# Reshaping a nanobody interface on nitrogen regulatory protein P-II

The target is nitrogen regulatory protein P-II from Pseudomonadota, a signalling protein of bacterial nitrogen metabolism. The site is a helical stretch and a neighbouring β-strand, and the binder is a nanobody.

Target sequence: MTTPATKISIVAERFLLPQIERVLEAERVSGYSIFPGGGKGAHGIHPVDGASLVREFSIVKLEAVILDRPAAERIAEALARESFQRHSGIVWLESVEVVRAEKF

Starting nanobody: QVQLQESGGGLEQPGGSLRLSCATSGVTSRIYEIGWYRQAPGKQRELVATFVGERTTEYADFVEGRFTISRDNAKNTVYLQMNGLRPEDTAVYYCHALIDDPRSPSARSYWGQGTQVTVSS

Folding the sequences together gives this model.
């Protein structure tokens, strides 16, 4: 048996992690996965800035499955408004079906 | 069970120094990142300094060379040496780690309880 749900996906610079976690936890998201990574953000490429030491920016991807679609939408809107205006980040939502809905 | 335990906070005068310690226990997987965040009252928690992977360090711009992160793998401890303390450094300092989950392709975020640093005039 499957249950409809929403997967929220977030890719952002790592230093935004506590802010992202706070938004998720404010909507009582019971679990989320964190995928550390290296990469390129809209504001994070410094290899072509040859006048100074090159700094790599760490990124993270977070994913959570949320049964309450309105909560997922509120999270996405809050991140876009509060965290991503001044820094690189992207959030998107996907409709999914989950097998073990009581975990979410 | 992973635990992060901070110590070394306290009251200091401007220009003074403190050394924070974060002892880790229960870690059986790779640590992707481990370091320090801080949170002043009414403010968002912000990065101070972190190890990314094995040896790469990152510092927030406000550190301005005053703080140094280091680690002692034999003691499972990460340190933050804070020199040139200023009143605006007053905050709760938190140890944070991203640690590999060996049963999935993801990491887990772990936080310590925090240690108070107060810099007064």
């Amino acid at each position: 048996m499957t249950t409809p749900a929403t997967k929220i996906s977030i890719v952002a610079e790592r230093f935004l992690l506590p802010q992202i976690e706070r938004v998720l936890e404010a909507e009582r998201v019971s679990g989320y996965s964190i995928f550390p990574g290296g990469g390129k953000g809209a504001h994070g490429i410094h290899p072509v800035d040859g006048a100074s030491l090159v700094r790599e920016f760490s990124i993270v991807k977070l994913e959570a499955v949320i049964l309450d679609r309105p909560a997922a939408e509120r999270i996405a809107e809050a991140l876009a408004r509060e965290s991503f205006q001044r820094h690189s980040g992207i959030v998107w939502l996907e409709s999914v079906e989950v097998v073990r809905a009581e975990k979410f | 069970q992973v635990q992060l335990q901070e110590s070394g906070g306290g009251l200091e005068q401007p220009g003074g120094s403190l050394r924070l310690s974060c002892a880790t226990s229960g870690v059986t997987s790779r640590i992707y990142e481990i370091g320090w965040y801080r949170q002043a009252p009414g403010k968002q928690r912000e990065l101070v300094a972190t190890f990314v992977g094995e040896r790469t360090t990152e510092y927030a711009d406000f550190v301005e060379g005053r703080f140094t992160i280091s680690r002692d793998n034999a003691k499972n401890t990460v340190y933050l040496q804070m020199n040139g303390l200023r009143p605006e450094d007053t905050a709760v300092y938190y140890c944070h780690a991203l640690i590999d989950d060996p049963r999935s392709p993801s990491a887990r975020s772990y936080w310590g309880q925090g240690t108070q640093v107060t810099v007064s005039s």

All structures and effects on binding described here come from computational prediction, not laboratory measurement. Residues are numbered sequentially along each chain, not by an antibody scheme.

Initially, the nanobody's framework covers target Phe15, Pro18 and Gln19. Binder Glu33 and Glu58 form salt bridges with target Arg14, while binder Ser109 and Trp111 hydrogen-bond to target Glu21. The CDR3 loop lies against the target strand at Ile34, Phe35 and Pro36. This design is the first running best.

## 1. Y32K, S104G, A107F

These replacements are expected to weaken binding. In the starting binder, Tyr32 of CDR1 and Ala107 of CDR3 rest against target Pro36, and Ala107 shares a backbone hydrogen bond with target Ile34. Binder Ser104 has no steady contact. Phenylalanine might crowd the backbone pairing, but the mutant cannot be placed reliably, so the cause is unresolved. The starting design is kept.

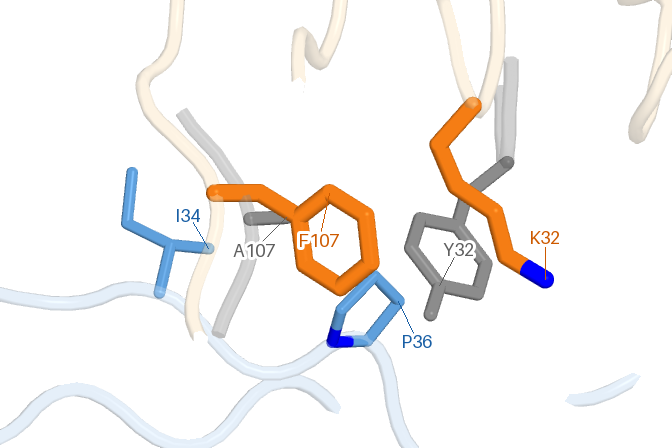
Binder replacements A107F and Y32K, with old side chains gray, new ones orange, and target Ile34 and Pro36 blue. In every panel, a dashed line is a polar contact in that particular model; the discussion ignores those that don't recur across predictions.

## 2. Y32F, E33R, S106H

After these replacements, the binder is predicted to hold the target far more loosely than the running best does. E33R turns a salt-bridge partner of target Arg14 into a like charge, which plausibly repels it. S106H also puts a ring where a small serine meets target Phe35. No dependable pose emerges to test either explanation, and the mutant is dropped.

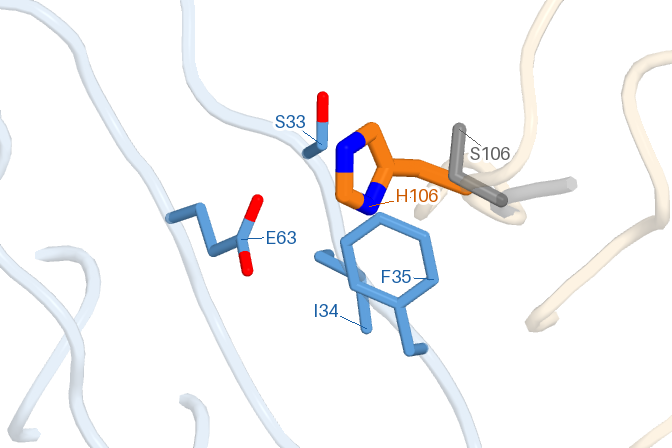
S106H near target Ser33, Ile34 and Phe35, with the mutant overlaid on the earlier pose.

## 3. P105F, S106D, A107M

This mutant is, by prediction, a worse binder. It changes three consecutive CDR3 residues along the target strand: Pro105 grazes target Phe35, Ser106 lies against that ring, and Ala107 pairs with target Ile34. Aspartate may be poorly solvated beside an aromatic ring, but the new contacts are uncertain. The starting design stays.

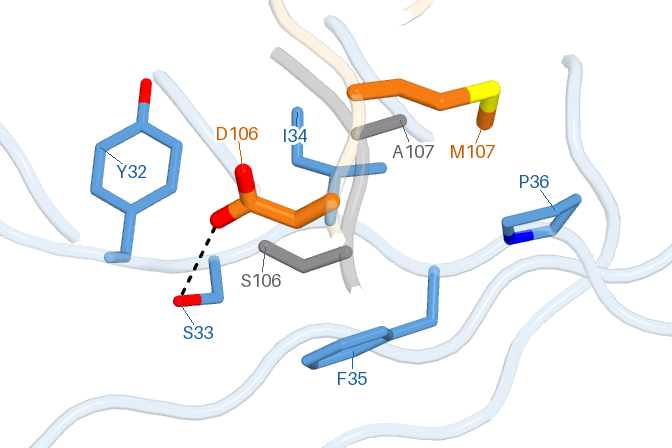
S106D and A107M beside the target stretch from Tyr32 to Pro36.

## 4. V52E, G53A, P105K

Relative to the running best, these replacements make the modelled interaction stronger. In CDR2, Val52 only brushes target Ser58, whereas the longer, polar Glu52 hydrogen-bonds to it. Binder position 53 still has no steady contact, and Lys105 grazes target Phe35 as proline does. Elsewhere, binder Ala107 gains packing against target Ile34, while binder Glu58 loses its salt bridge to target Arg14. The new hydrogen bond may contribute, though no replacement is isolated. All three are carried forward.

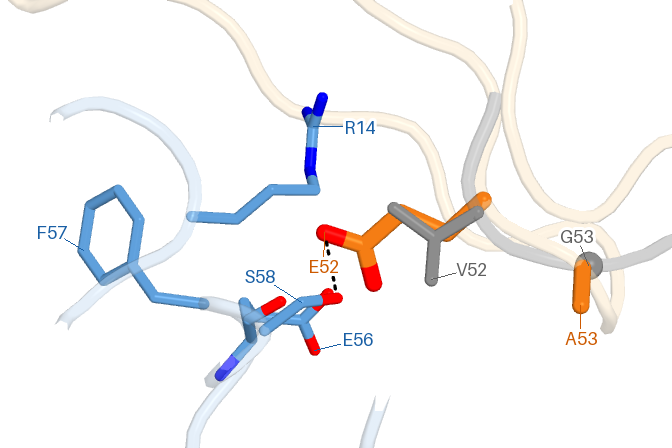
V52E and G53A with target Arg14, Glu56, Phe57 and Ser58.

## 5. Y32F, L98F, S109G

With these replacements, computed binding drops sharply. Leu98 of CDR3 sits among target Arg14, Leu17 and Ile34, where a rigid ring may fit poorly. Glycine at binder position 109 has no hydroxyl to offer target Glu21, and Y32F retains a ring for target Pro36. Without a trustworthy pose, the effects remain conjecture. The running best is unchanged.

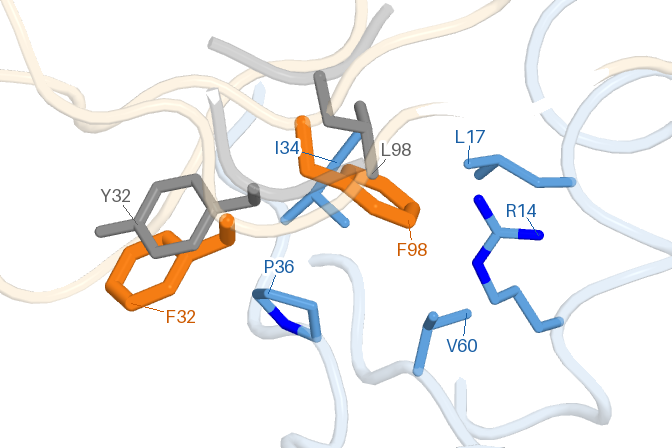
L98F and Y32F with target Arg14, Leu17, Ile34 and Pro36.

## 6. S106L, A107M, S109H

Taken together, these replacements appear in the model to disfavor binding strongly. They enlarge three small CDR3 residues that contact the target's strand and its Glu21. The added bulk might keep the loop from settling, although the mutant has no reliable placement to show this. None is retained.

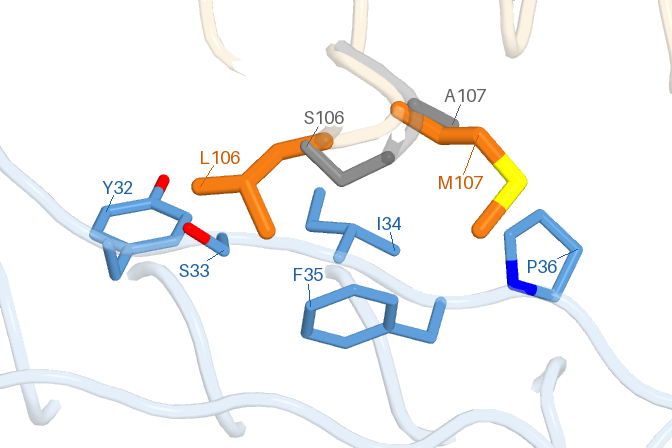
A107M and S106L beside target Ile34, Phe35 and Pro36, with the mutant overlaid on the earlier pose.

## 7. E52Y, K105R, S106M

The expectation is that this set weakens binding greatly. E52Y removes the glutamate that bonds to target Ser58, and S106M lengthens the side chain facing target Phe35. K105R conserves charge at a marginal contact. Either of the first two could be costly, but the new geometry is undetermined. Mutant 4 remains the running best.

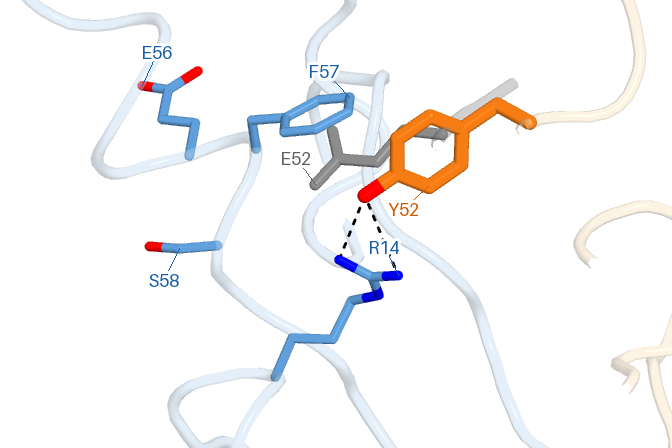
E52Y with target Arg14, Glu56, Phe57 and Ser58.

## 8. E33S, T50I, A107M

After these replacements, the binder is predicted to grip the target far more tightly than the running best does. Binder Met107 keeps alanine's backbone bond to target Ile34 and extends its packing from target Ile34 and Pro36 to include Phe35. A flexible, nonpolar side chain plausibly suits this hydrophobic surface.

The binder also reorganizes around target Arg14. Ser33 offers a hydrogen bond in place of the Glu33 salt bridge, Glu52 takes over the charge pairing, Ile50 maintains the packing of Thr50, and Tyr37 bonds to the arginine's backbone. The backbone of binder Arg45 gains a bond to target Gln19, while binder Leu98 leaves target Leu17.

A107M also occurs in the unsuccessful mutants 3 and 6, so the gain must be assigned to the combination. All three replacements are carried forward.

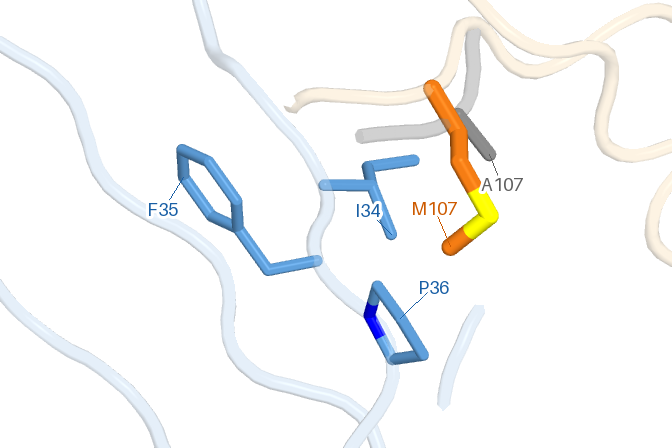
A107M beside target Ile34, Phe35 and Pro36.

## 9. S106W, M107Q, S109G

Prediction marks this mutant as a much worse binder. Tryptophan replaces a serine lodged against target Ser33 and Phe35, glutamine brings a polar amide to methionine's hydrophobic patch, and glycine removes the serine that bonds to target Glu21. Each is a plausible liability, but no credible pose distinguishes them. The set is discarded.

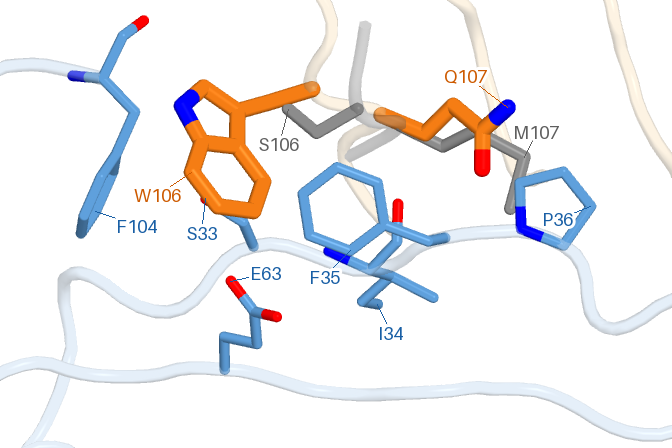
S106W and M107Q near target Ser33 through Pro36, with the mutant overlaid on the earlier pose.

## 10. Y59Q, L98I, K105W

Compared with the running best, these replacements make the predicted interaction much weaker. Binder Ile98 still meets target Arg14 but loses leucine's contact with target Ile34, suggesting that the position of the branch matters. Binder residues 59 and 105 make only glancing contacts before and after. Binder Gln44 and Arg45 also lose their hydrogen bonds to target Gln19, and binder Met107 leaves target Phe35. New packing between binder Glu58 and target Phe57 apparently cannot compensate, and mutant 8 is kept.

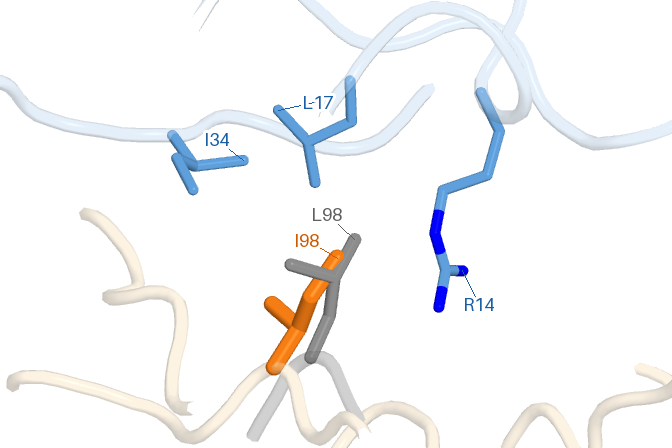
L98I with target Arg14, Leu17 and Ile34.

## 11. Y59R, S106T, S109H

With this set, binding falls steeply, according to the model. Binder Tyr59 lies at the fringe of target Arg55, where another arginine could be repelled. Threonine adds a branch beside the target strand, and histidine may not reproduce serine's bond to target Glu21. The pose is too uncertain to confirm these ideas, and the running best stands.

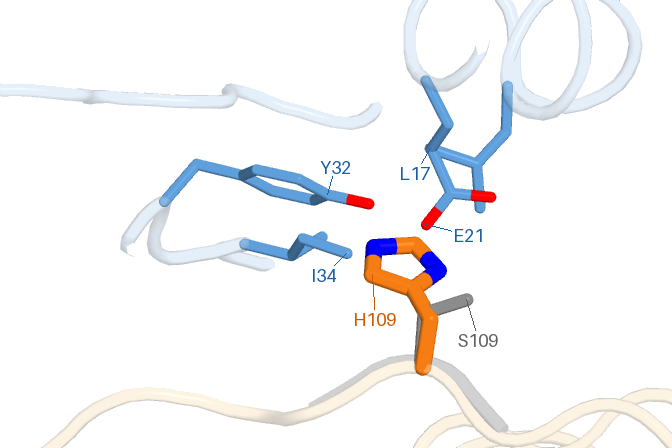
S109H near target Leu17, Glu21, Tyr32 and Ile34, with the mutant overlaid on the earlier pose.

## 12. I50L, S104T, S106R

As a group, these replacements appear to disfavor binding in the prediction. Binder Leu50 lies against target Arg14 as isoleucine does, and binder position 104 remains without a steady partner. Binder Arg106 retains the packing against target Ser33 and Phe35 and even adds a hydrogen bond to the former. The contacts do not explain the loss. The mutant is set aside.

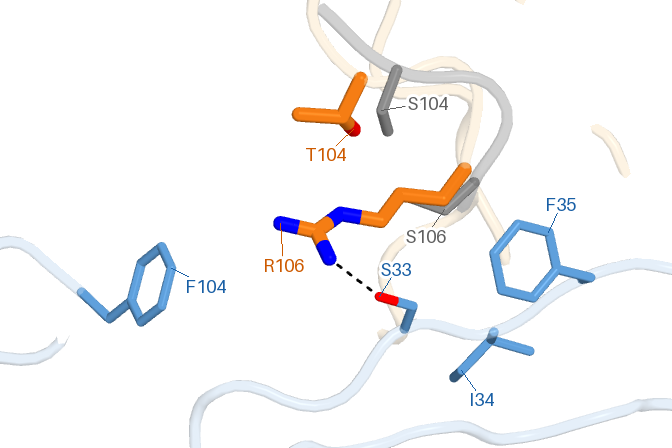
S106R and S104T with target Ser33, Ile34, Phe35 and Phe104.

## 13. I50T, E52I, L98V

These replacements are expected to weaken binding substantially. The pose shifts, and binder Ile52 trades glutamate's salt bridge and hydrogen bond for packing against target Arg14 and Phe57. Binder Thr50 now scarcely reaches that arginine, and binder Ser33 and Tyr37 lose their bonds to it, although Glu58 regains its salt bridge. Binder Arg45 loses its bond to target Gln19.

The shorter binder Val98 gives up target Arg14 and Ile34 and merely grazes Leu17, which may leave the interface underfilled. Mutant 8 remains the running best.

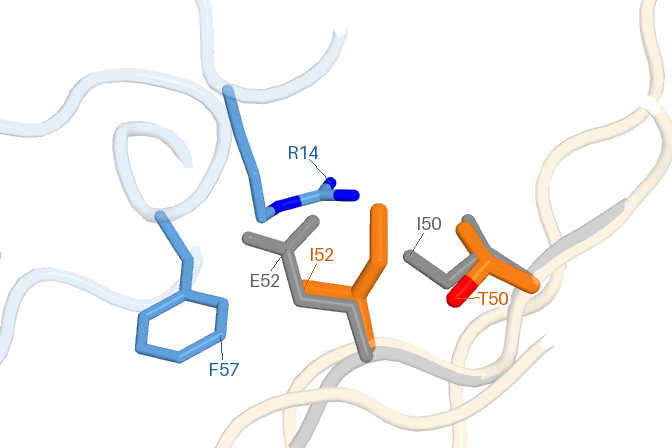
E52I and I50T near target Arg14 and Phe57, with the earlier binder overlaid on the mutant's pose.

## 14. Y32K, I50T, E52V

After these replacements, the modelled binder holds the target more tightly than the running best does. The pose again shifts, and binder Lys32, Val52, Leu98 and Met107 gather around target Phe57. Lys32 also keeps tyrosine's contact with target Pro36; lysine's long hydrocarbon stem can serve as a packing surface.

As in mutant 13, the binder loses the polar contacts of Glu52 and the bonds from Ser33 and Tyr37 to target Arg14. Its Thr50 only skims that arginine, and its Glu58 restores a salt bridge. Here, however, binder Leu98 is retained, exchanging target Ile34 for Leu17. The cluster around Phe57 plausibly outweighs the lost bonds, but the two mutants differ at binder positions 32, 52 and 98, so no single residue earns the credit. All three replacements are carried forward.

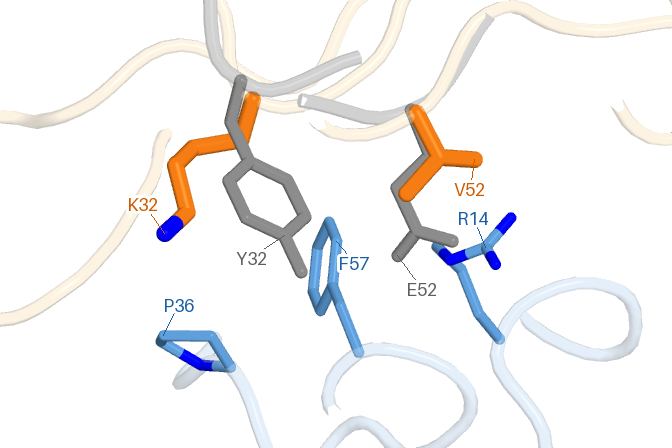
Y32K and E52V near target Arg14, Pro36 and Phe57, with the earlier binder overlaid on the mutant's pose.

## 15. V52A, L98F, S106T

This mutant is computed to be a far worse binder. Binder Ala52 loses valine's contact with target Phe57, and binder Met107 leaves target Phe35, though Thr106 still lies against it. Binder Phe98 keeps leucine's partners and adds target Ile34 and Val60, while binder His96 meets target Leu17. The lost packing may matter more than these additions, or the ring may strain the fit. Mutant 14 is kept.

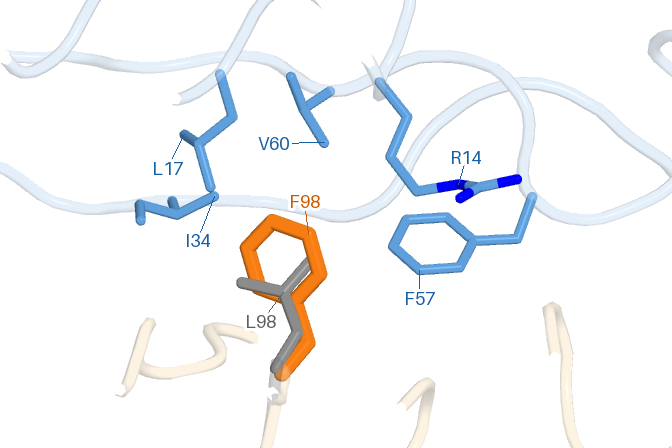
L98F among target Arg14, Leu17, Ile34, Phe57 and Val60.

## 16. T56L, L98V, S109E

Relative to the running best, this set makes the predicted interaction far weaker. L98V shortens a side chain that reaches target Arg14, Leu17 and Phe57. S109E replaces a hydrogen-bond partner of target Glu21 with a potentially repulsive carboxylate. Binder Thr56 has no steady contact to lose. The mutant finds no dependable pose and is not retained.

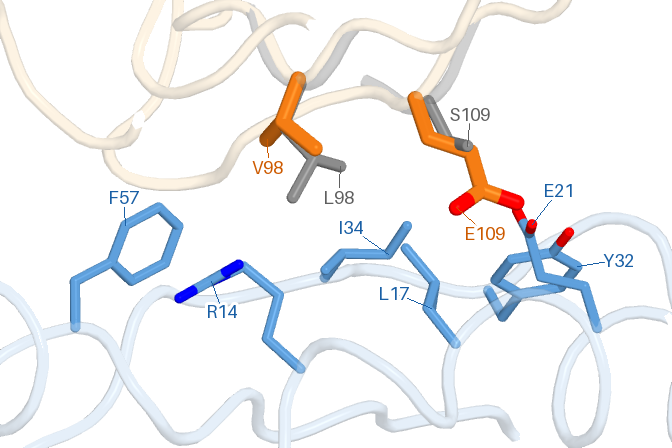
L98V and S109E near target Arg14, Leu17, Glu21 and Phe57, with the mutant overlaid on the earlier pose.

## 17. V52I, E58L, S106A

With these replacements, modelled binding drops markedly. E58L removes the binder's salt bridge to target Arg14, perhaps leaving that charge poorly compensated. V52I adds bulk beside target Phe57, and S106A removes a hydroxyl beside target Phe35. The placement is too uncertain to apportion the loss, and the running best is unchanged.

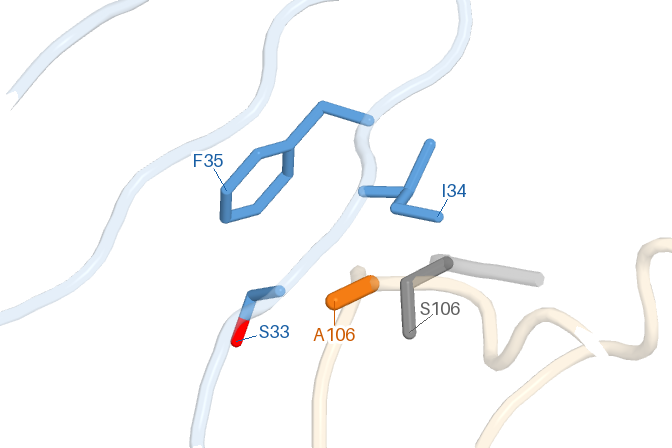
S106A beside target Ser33, Ile34 and Phe35.

## What the target asks of a binder

The overall best is mutant 14, predicted to bind far better than the starting design, with moderate confidence in its interface. It carries Y32K, E33S, G53A, P105K and A107M; positions 50 and 52 have returned to their original residues.

Final sequence: QVQLQESGGGLEQPGGSLRLSCATSGVTSRIKSIGWYRQAPGKQRELVATFVAERTTEYADFVEGRFTISRDNAKNTVYLQMNGLRPEDTAVYYCHALIDDPRSKSMRSYWGQGTQVTVSS

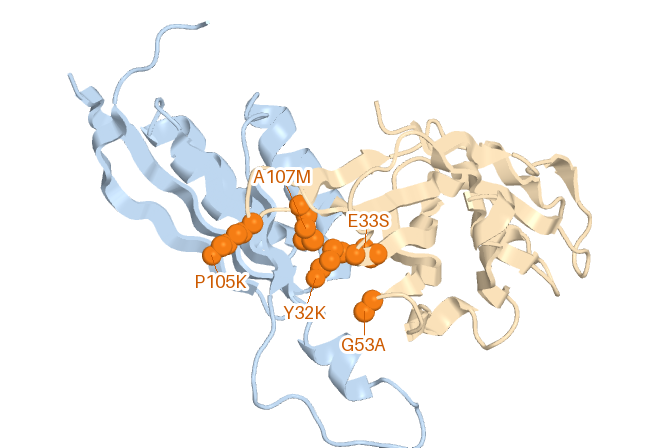
The final complex, with the target pale blue, the binder pale orange, and side chains that differ from the start as orange spheres.

The predictions favor close nonpolar packing around target Phe57 and the strand from Ile34 to Pro36. The binder supplies it with a long-stemmed Lys32, a compact Val52, Leu98 and a flexible Met107, whose backbone also pairs with the strand.

On the helical side, they favor an acidic partner for target Arg14, finally binder Glu58, and hydrogen-bond donors for target Glu21, namely binder Ser109 and Trp111. The unaltered framework residues Tyr37, Gln39, Gln44, Arg45 and Leu47 complete the interface over target Phe15, Pro18, Gln19 and Arg22.

Every mutant that replaces binder Leu98, Ser106 or Ser109 fares worse, although always alongside other replacements. The predictions therefore favor keeping that leucine and both small serines, and avoiding a positive charge facing target Arg14 or a negative one facing target Glu21.